# Shaping a nanobody against an anti-sigma factor antagonist

Our target was an anti-sigma factor antagonist from Pseudomonadota, and the site was a mostly helical patch of its surface.

Here is the target: MAMQINTSTAGDKAIIRLAGRFDFNDHRTFKMNYEPLLLLATVKTLEIDMEGIEYLDSSALGMMMLLRERSQAVGKTVVLSKPSSTVAQVLDIANFSKLFTITK

And here is the starting nanobody: EVQLVESGGGLVQAGGSLRLSCAASGSFRFIALSRWYRQAPGKQRELVASIFSGGFTMYVDSVKGRFTISRDNAENTLYLQMNSLKPEDTAVYYCWDIEDLYRGVHYWGQGTQVTVSS

Predicted structure:
Amino acid sequence: MAMQINTSTAGDKAIIRLAGRFDFNDHRTFKMNYEPLLLLATVKTLEIDMEGIEYLDSSALGMMMLLRERSQAVGKTVVLSKPSSTVAQVLDIANFSKLFTITK
Amino acid sequence: EVQLVESGGGLVQAGGSLRLSCAASGSFRFIALSRWYRQAPGKQRELVASIFSGGFTMYVDSVKGRFTISRDNAENTLYLQMNSLKPEDTAVYYCWDIEDLYRGVHYWGQGTQVTVSS
């Protein structure tokens, strides 16, 4: 299933909900959805909700790293939420547990 | 049977440069996630640099600005360019690559010695 993405805000949190296949083809779509959120002064935390993610490749991991770097540059943090057990193993291989707060 | 083979190590004076190469056997490709590690005498093996399929790179703080990880798809080779070498960089350097992120199957090279004299 191709990547589906939507965003919402509540208070000081923005939520980026991902579903389906997150891979190298999704670079522009992912960037277009997160960039406006980086401009919101009221948003302190970007949550990437991964509940619907079925697959992500190494390019997707790199895109999430870039988001983390850009968010830090403007004083915002990135949290990852609800990875499946399979996706969580991929995140662990990438050492993301040392770089992100990952919640269930 | 994937075999990763490092080359380019050796003895170098402090301030010098070395370029490490890692070649893979057969049809293996450096595509997903590739890394260089190092292990100094009496220490645990540590991550030095990573490169992701999108080209994003990461480095341990002690090598930032001095080392560059890269990949040449045409030659199917992973590189580590090491500049401004210090005696503290003395270690056996290993390449690492993962065949499949979901199966967790990964391979280590045999290592190449880098010795930096003061």

Numbering runs sequentially along each chain, with no antibody scheme. The site included the target's loop residues Y55, L56 and D57, the helical stretch from S58 to R68, and further helical residues such as T86, V90, I93, A94, F96 and L99.

Each round tested a change to the running best, beginning with this nanobody. Keep in mind that every structure and binding effect, however believable, was computed and not measured.

## Round 1: Y102L

The first mutation was Y102L, in CDR3, and computed binding went down sharply. The tyrosine had rested against the target's Y55, T86 and V90 and hydrogen-bonded to the backbone of L56. Leucine offered neither a flat ring nor a hydroxyl. The mutant could not be placed reliably on the target, so we could not tell which loss mattered.

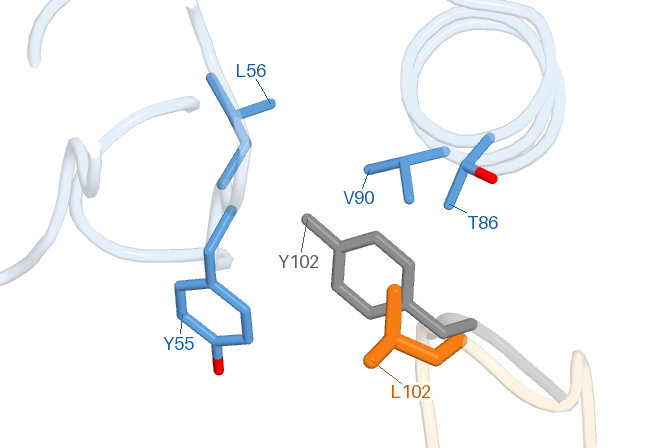
Y102L, with the old side chain in gray, the new one in orange, and target residues Y55, L56, T86 and V90 in blue. Dashes in these pictures mark polar contacts in a single prediction; a bond that most other predictions lack is treated as absent in the text.

## Round 2: L33Q

Over in CDR1, L33Q made a poorer predicted binder than the start. Leucine had only grazed the target's S58, and glutamine only grazed A94. Such faint contacts explained little, though a polar amide may have suited the nanobody's own packing less well.

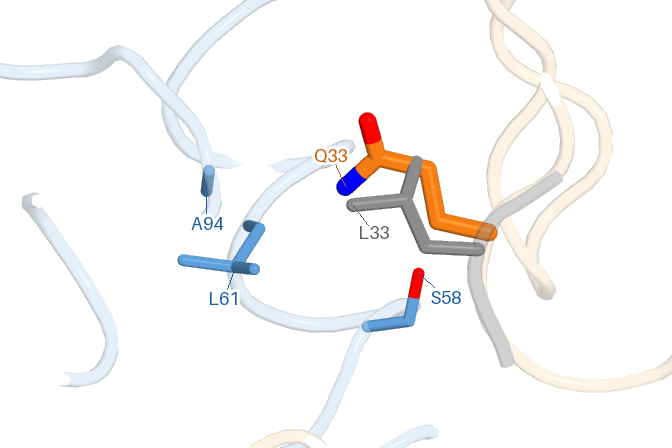
L33Q beside target residues S58, L61 and A94.

## Round 3: F28Y

With F28Y, also in CDR1, computed binding went up, and this design became the running best. The mutation added a hydroxyl to an aromatic ring. Neither residue kept up any contact with the target, so the interface offered no explanation for the gain.

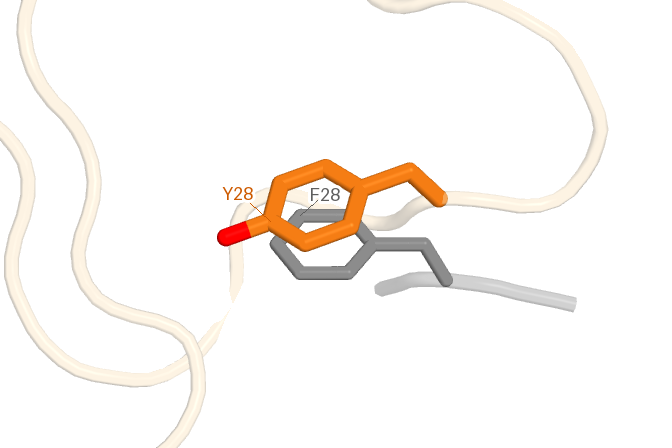
F28Y, with no target residue near enough to be drawn.

## Round 4: Y102F

Next came Y102F in CDR3, a poorer predicted binder than the running best. Phenylalanine still lay against the target's Y55, T86 and V90, and the nanobody's L101 picked up a contact with target D57. But the hydrogen bond to the target's L56 backbone disappeared with the hydroxyl, suggesting that it contributed something beyond the ring's packing.

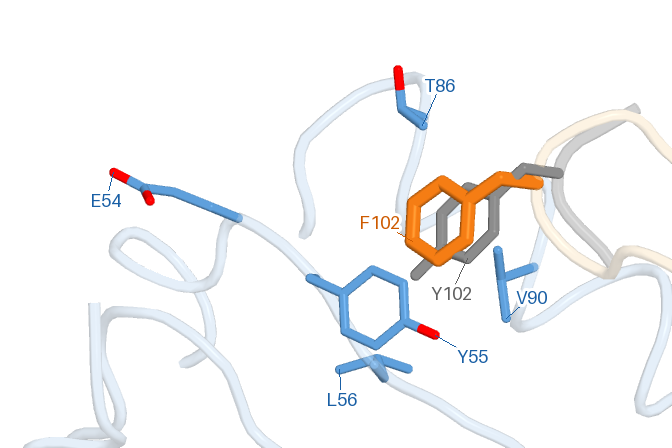
Y102F among target residues E54, Y55, L56, T86 and V90.

## Round 5: W96L

Computed binding went down with W96L, at the base of CDR3. Tryptophan had just brushed the target's I93, and leucine made no lasting contact. That was little to lose directly, so perhaps the large ring also supported the loop from within the nanobody.

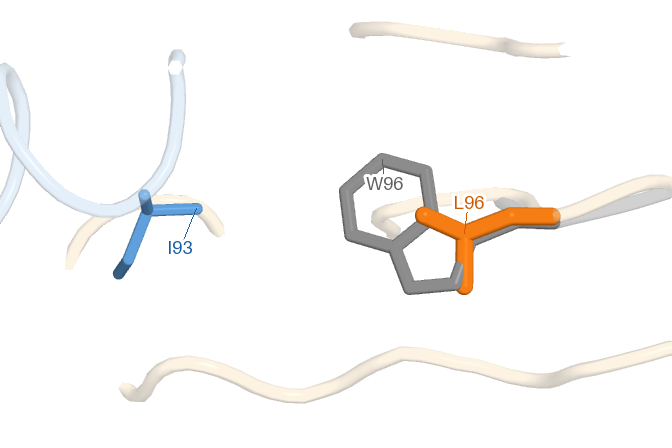
W96L near target residue I93.

## Round 6: L33V

Back in CDR1, L33V gave a poorer predicted binder. In the running best, leucine lightly touched the target's S58 and A94, whereas valine kept only the light touch on S58. Since both polar glutamine and hydrophobic valine had fallen short, leucine's particular shape may have mattered here.

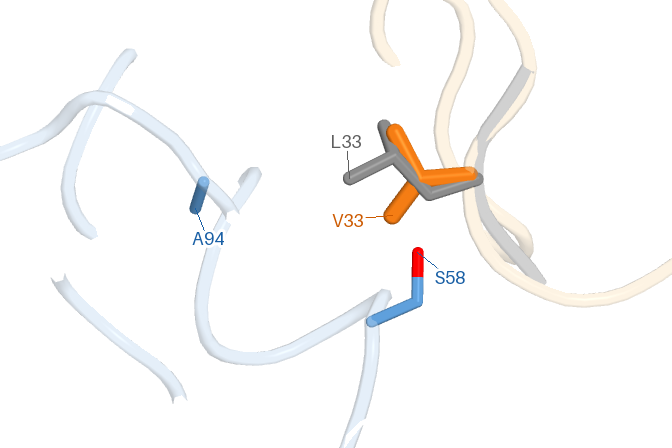
L33V with target residues S58 and A94.

## Round 7: S53R

The mutation S53R took us into CDR2, and computed binding went down. Serine had hydrogen-bonded through its backbone to the target's S58, and had also bonded to the backbone and side chain of S59. Arginine made backbone hydrogen bonds to those serines, leaned on S58 and formed a salt bridge with target D57. So notice that a new salt bridge did not guarantee a gain. Fitting a long, charged side chain so near the target may have cost more than it returned.

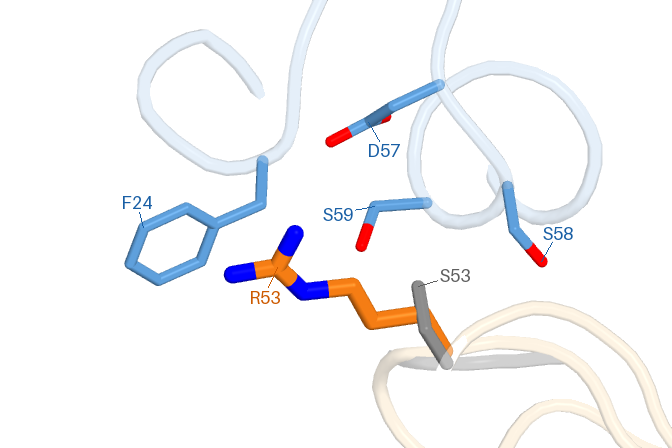
S53R alongside target residues F24, D57, S58 and S59.

## Round 8: Y102V

In CDR3, Y102V produced a far poorer predicted binder. As with leucine, no dependable binding arrangement emerged. Short, branched valine presumably could not reproduce tyrosine's fit across the target's Y55, T86 and V90, and it had no hydroxyl for the L56 backbone.

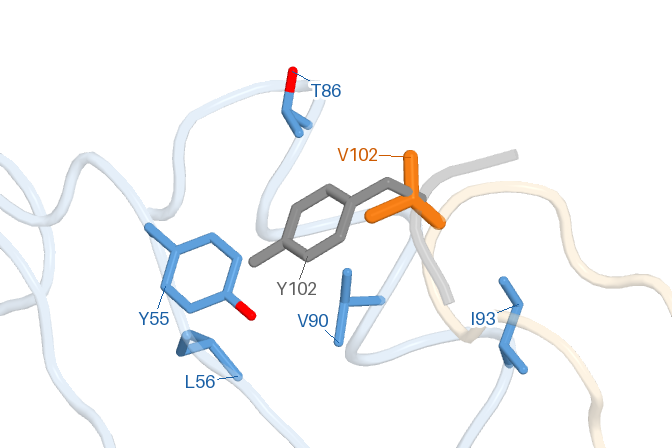
Y102V with target residues Y55, L56, T86, V90 and I93.

## Round 9: Y102M

At the same position, Y102M sent computed binding down, though less steeply than valine had. Methionine reached the target's Y55 and T86 but gave up V90 and the hydrogen bond to L56. Elsewhere, the nanobody's L101 gained contact with target D57, while its F52 lost contact with target G62. A flexible chain seemed to replace only part of what tyrosine did.

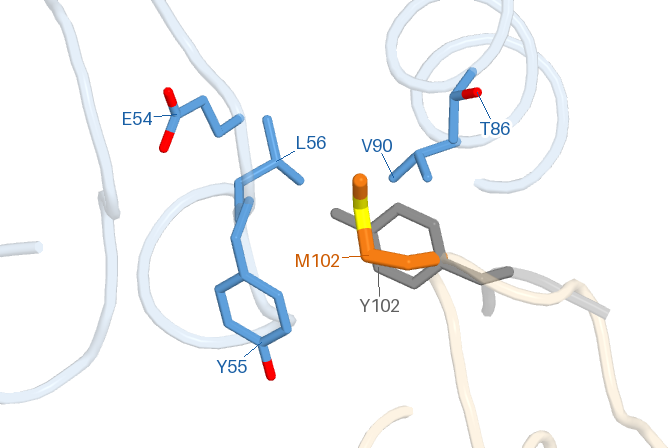
Y102M near target residues E54, Y55, L56, T86 and V90.

## Round 10: S53V

With S53V in CDR2, computed binding went down a long way. Valine sat against the target's S58 and S59, but serine's hydrogen bonds were gone, even the one made through its backbone. Valine branches right beside the main chain, and that bulk probably held the loop out of hydrogen-bonding position.

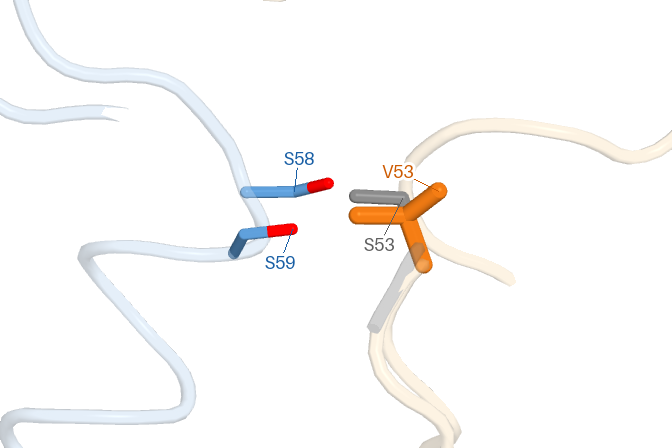
S53V next to target residues S58 and S59.

## Round 11: R35I, F52L and L101I

This round combined R35I in CDR1, F52L in CDR2 and L101I in CDR3, and the result was a much poorer predicted binder. At position 35, isoleucine still touched the target's A94 but lost arginine's hydrogen bonds to the backbones of I93 and A94. At 52, leucine kept the target's L61 and M65 and let go of S58 and G62. At 101, isoleucine kept target S58 and traded V90 for L56, D57 and L61.

The whole nanobody also shifted. Its Y102 gained packing and a hydrogen bond with target E54, but its A32 and S53 lost their backbone hydrogen bonds to target S58, and S53 lost its bond to the S59 backbone. That disruption plausibly drove the decline, although no single mutation could be blamed. The running best still carried only F28Y.

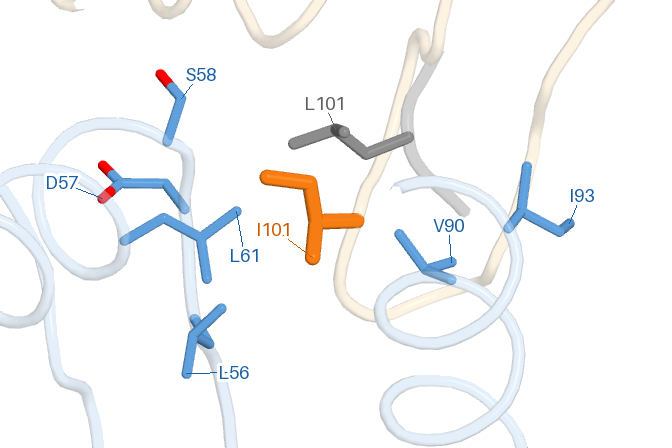
L101I among target residues L56, D57, S58, L61, V90 and I93.

## Round 12: S53G

Back in CDR2, S53G gave a better predicted binder and joined F28Y in the running best. Glycine gave up serine's hydroxyl, yet it hydrogen-bonded to the target's S58 and S59 through its backbone. Now set that beside arginine and valine. Close approach of the main chain appeared to matter most here, and glycine's small size and flexibility may have made it easier.

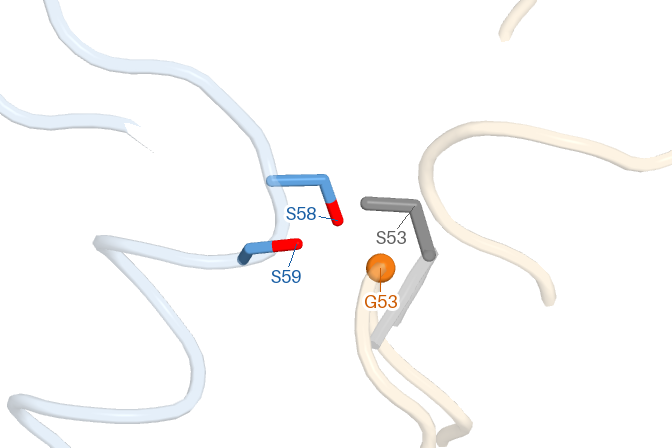
S53G beside target residues S58 and S59.

## Round 13: F52W

One position earlier, F52W brought computed binding down. Tryptophan kept phenylalanine's contacts with the target's L61, G62 and M65 and added F96, so the contacts alone did not account for the result. The larger ring may have crowded a space that phenylalanine already filled.

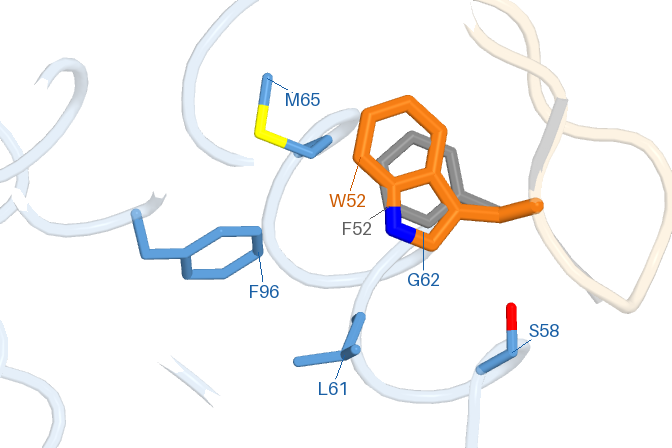
F52W with target residues S58, L61, G62, M65 and F96.

## Round 14: F56V, M58Y and H106G

This round combined F56V and M58Y in CDR2 with H106G in CDR3, and computed binding went up. All three entered the running best. At position 56, phenylalanine had covered the target's G62, M65 and L66, while valine met only G62. At the nanobody's position 58, tyrosine took over methionine's contacts with target M65 and L99. Position 106 had no persistent target contact before or after.

A rigid ring may have suited that hydrophobic patch, with a smaller neighbor making room. But the mutations were never tried separately, so the credit belonged to the set.

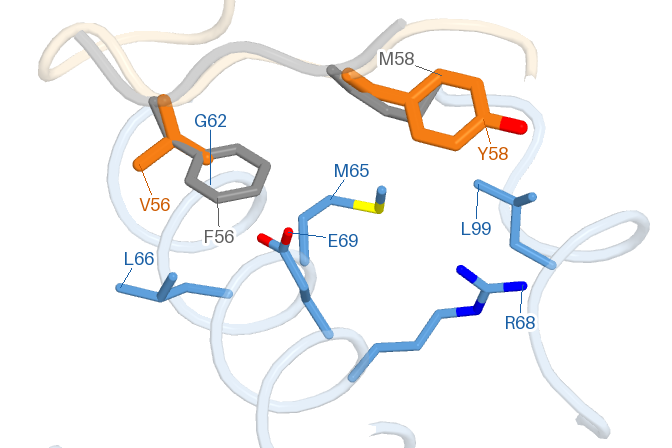
F56V and M58Y near target residues G62, M65, L66, R68, E69 and L99.

## Round 15: V56S

Staying in CDR2, V56S made a poorer predicted binder. Serine kept valine's contact with the target's G62 and added a hydrogen bond to its backbone, while the nanobody's L101 lost contact with target D57. A hydroxyl must shed water to enter an interface, and the new bond may not have repaid that cost.

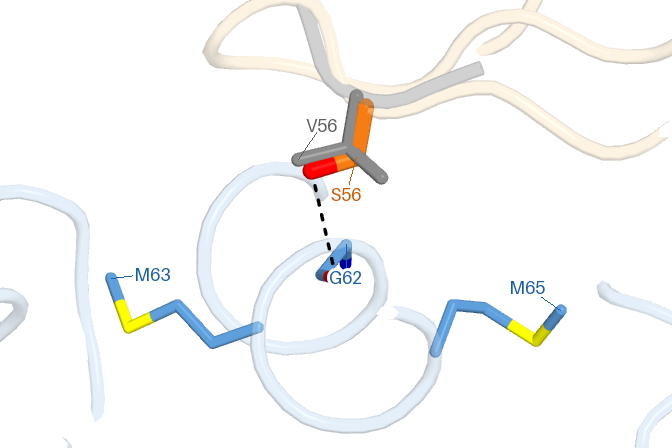
V56S alongside target residues G62, M63 and M65.

## Round 16: Y102G

With Y102G in CDR3, computed binding went down. Glycine kept none of tyrosine's contacts with the target's Y55, L56, T86 and V90, although the nanobody's L101 gained one with target I93. The drop was smaller than with leucine or valine. An ill-fitting branched side chain may have been more disruptive than none, though those mutations were made in earlier designs.

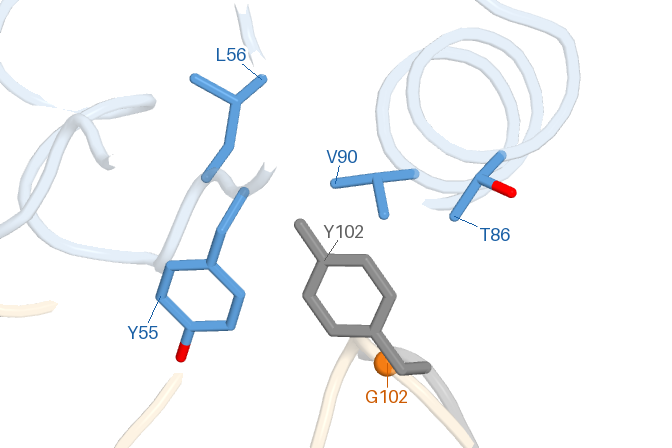
Y102G with target residues Y55, L56, T86 and V90.

## F28Y, S53G, F56V, M58Y and H106G together

The overall best was the design from round 14, carrying F28Y, S53G, F56V, M58Y and H106G. It was a far better predicted binder than the start, and its interface was modelled with confidence.

Here is its sequence: EVQLVESGGGLVQAGGSLRLSCAASGSYRFIALSRWYRQAPGKQRELVASIFGGGVTYYVDSVKGRFTISRDNAENTLYLQMNSLKPEDTAVYYCWDIEDLYRGVGYWGQGTQVTVSS

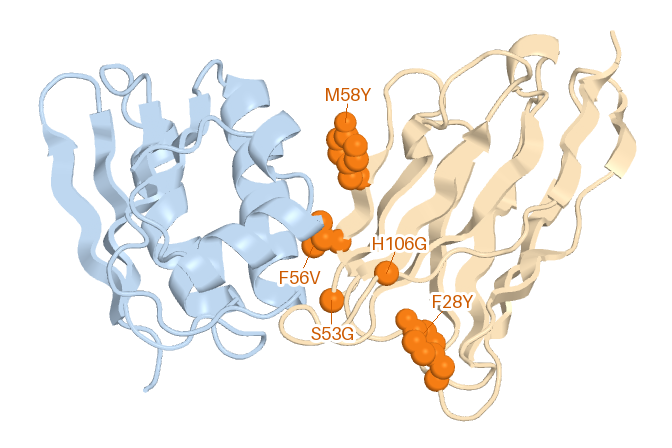
The whole final complex, with the target in pale blue, the nanobody in pale orange, and the side chains that differ from the start as orange spheres.

So what did this target want? The predictions favored tyrosine at nanobody position 102, with its ring against the target's Y55, T86 and V90 and its hydroxyl at the L56 backbone. They also favored a close backbone approach to the target's S58 and S59, made by the nanobody's A32, G53 and G54, with glycine the best residue tried at 53.

Around those anchors, the favored design laid the nanobody's F52, V56 and Y58 over the largely hydrophobic surface of target L61, G62, M65, F96 and L99. Its I98 and L101 covered target I93 and V90, and its R35 bonded to the backbones of target I93 and A94, though these three were never tested individually. The predictions also preferred the nanobody's Y28, L33 and W96, despite little or no direct contact.

They disfavored replacing tyrosine 102, especially with leucine or valine, adding bulk at 53, enlarging 52 to tryptophan, and putting serine at 56. At this site, an extra salt bridge, hydrogen bond or contact was not enough on its own to raise computed binding.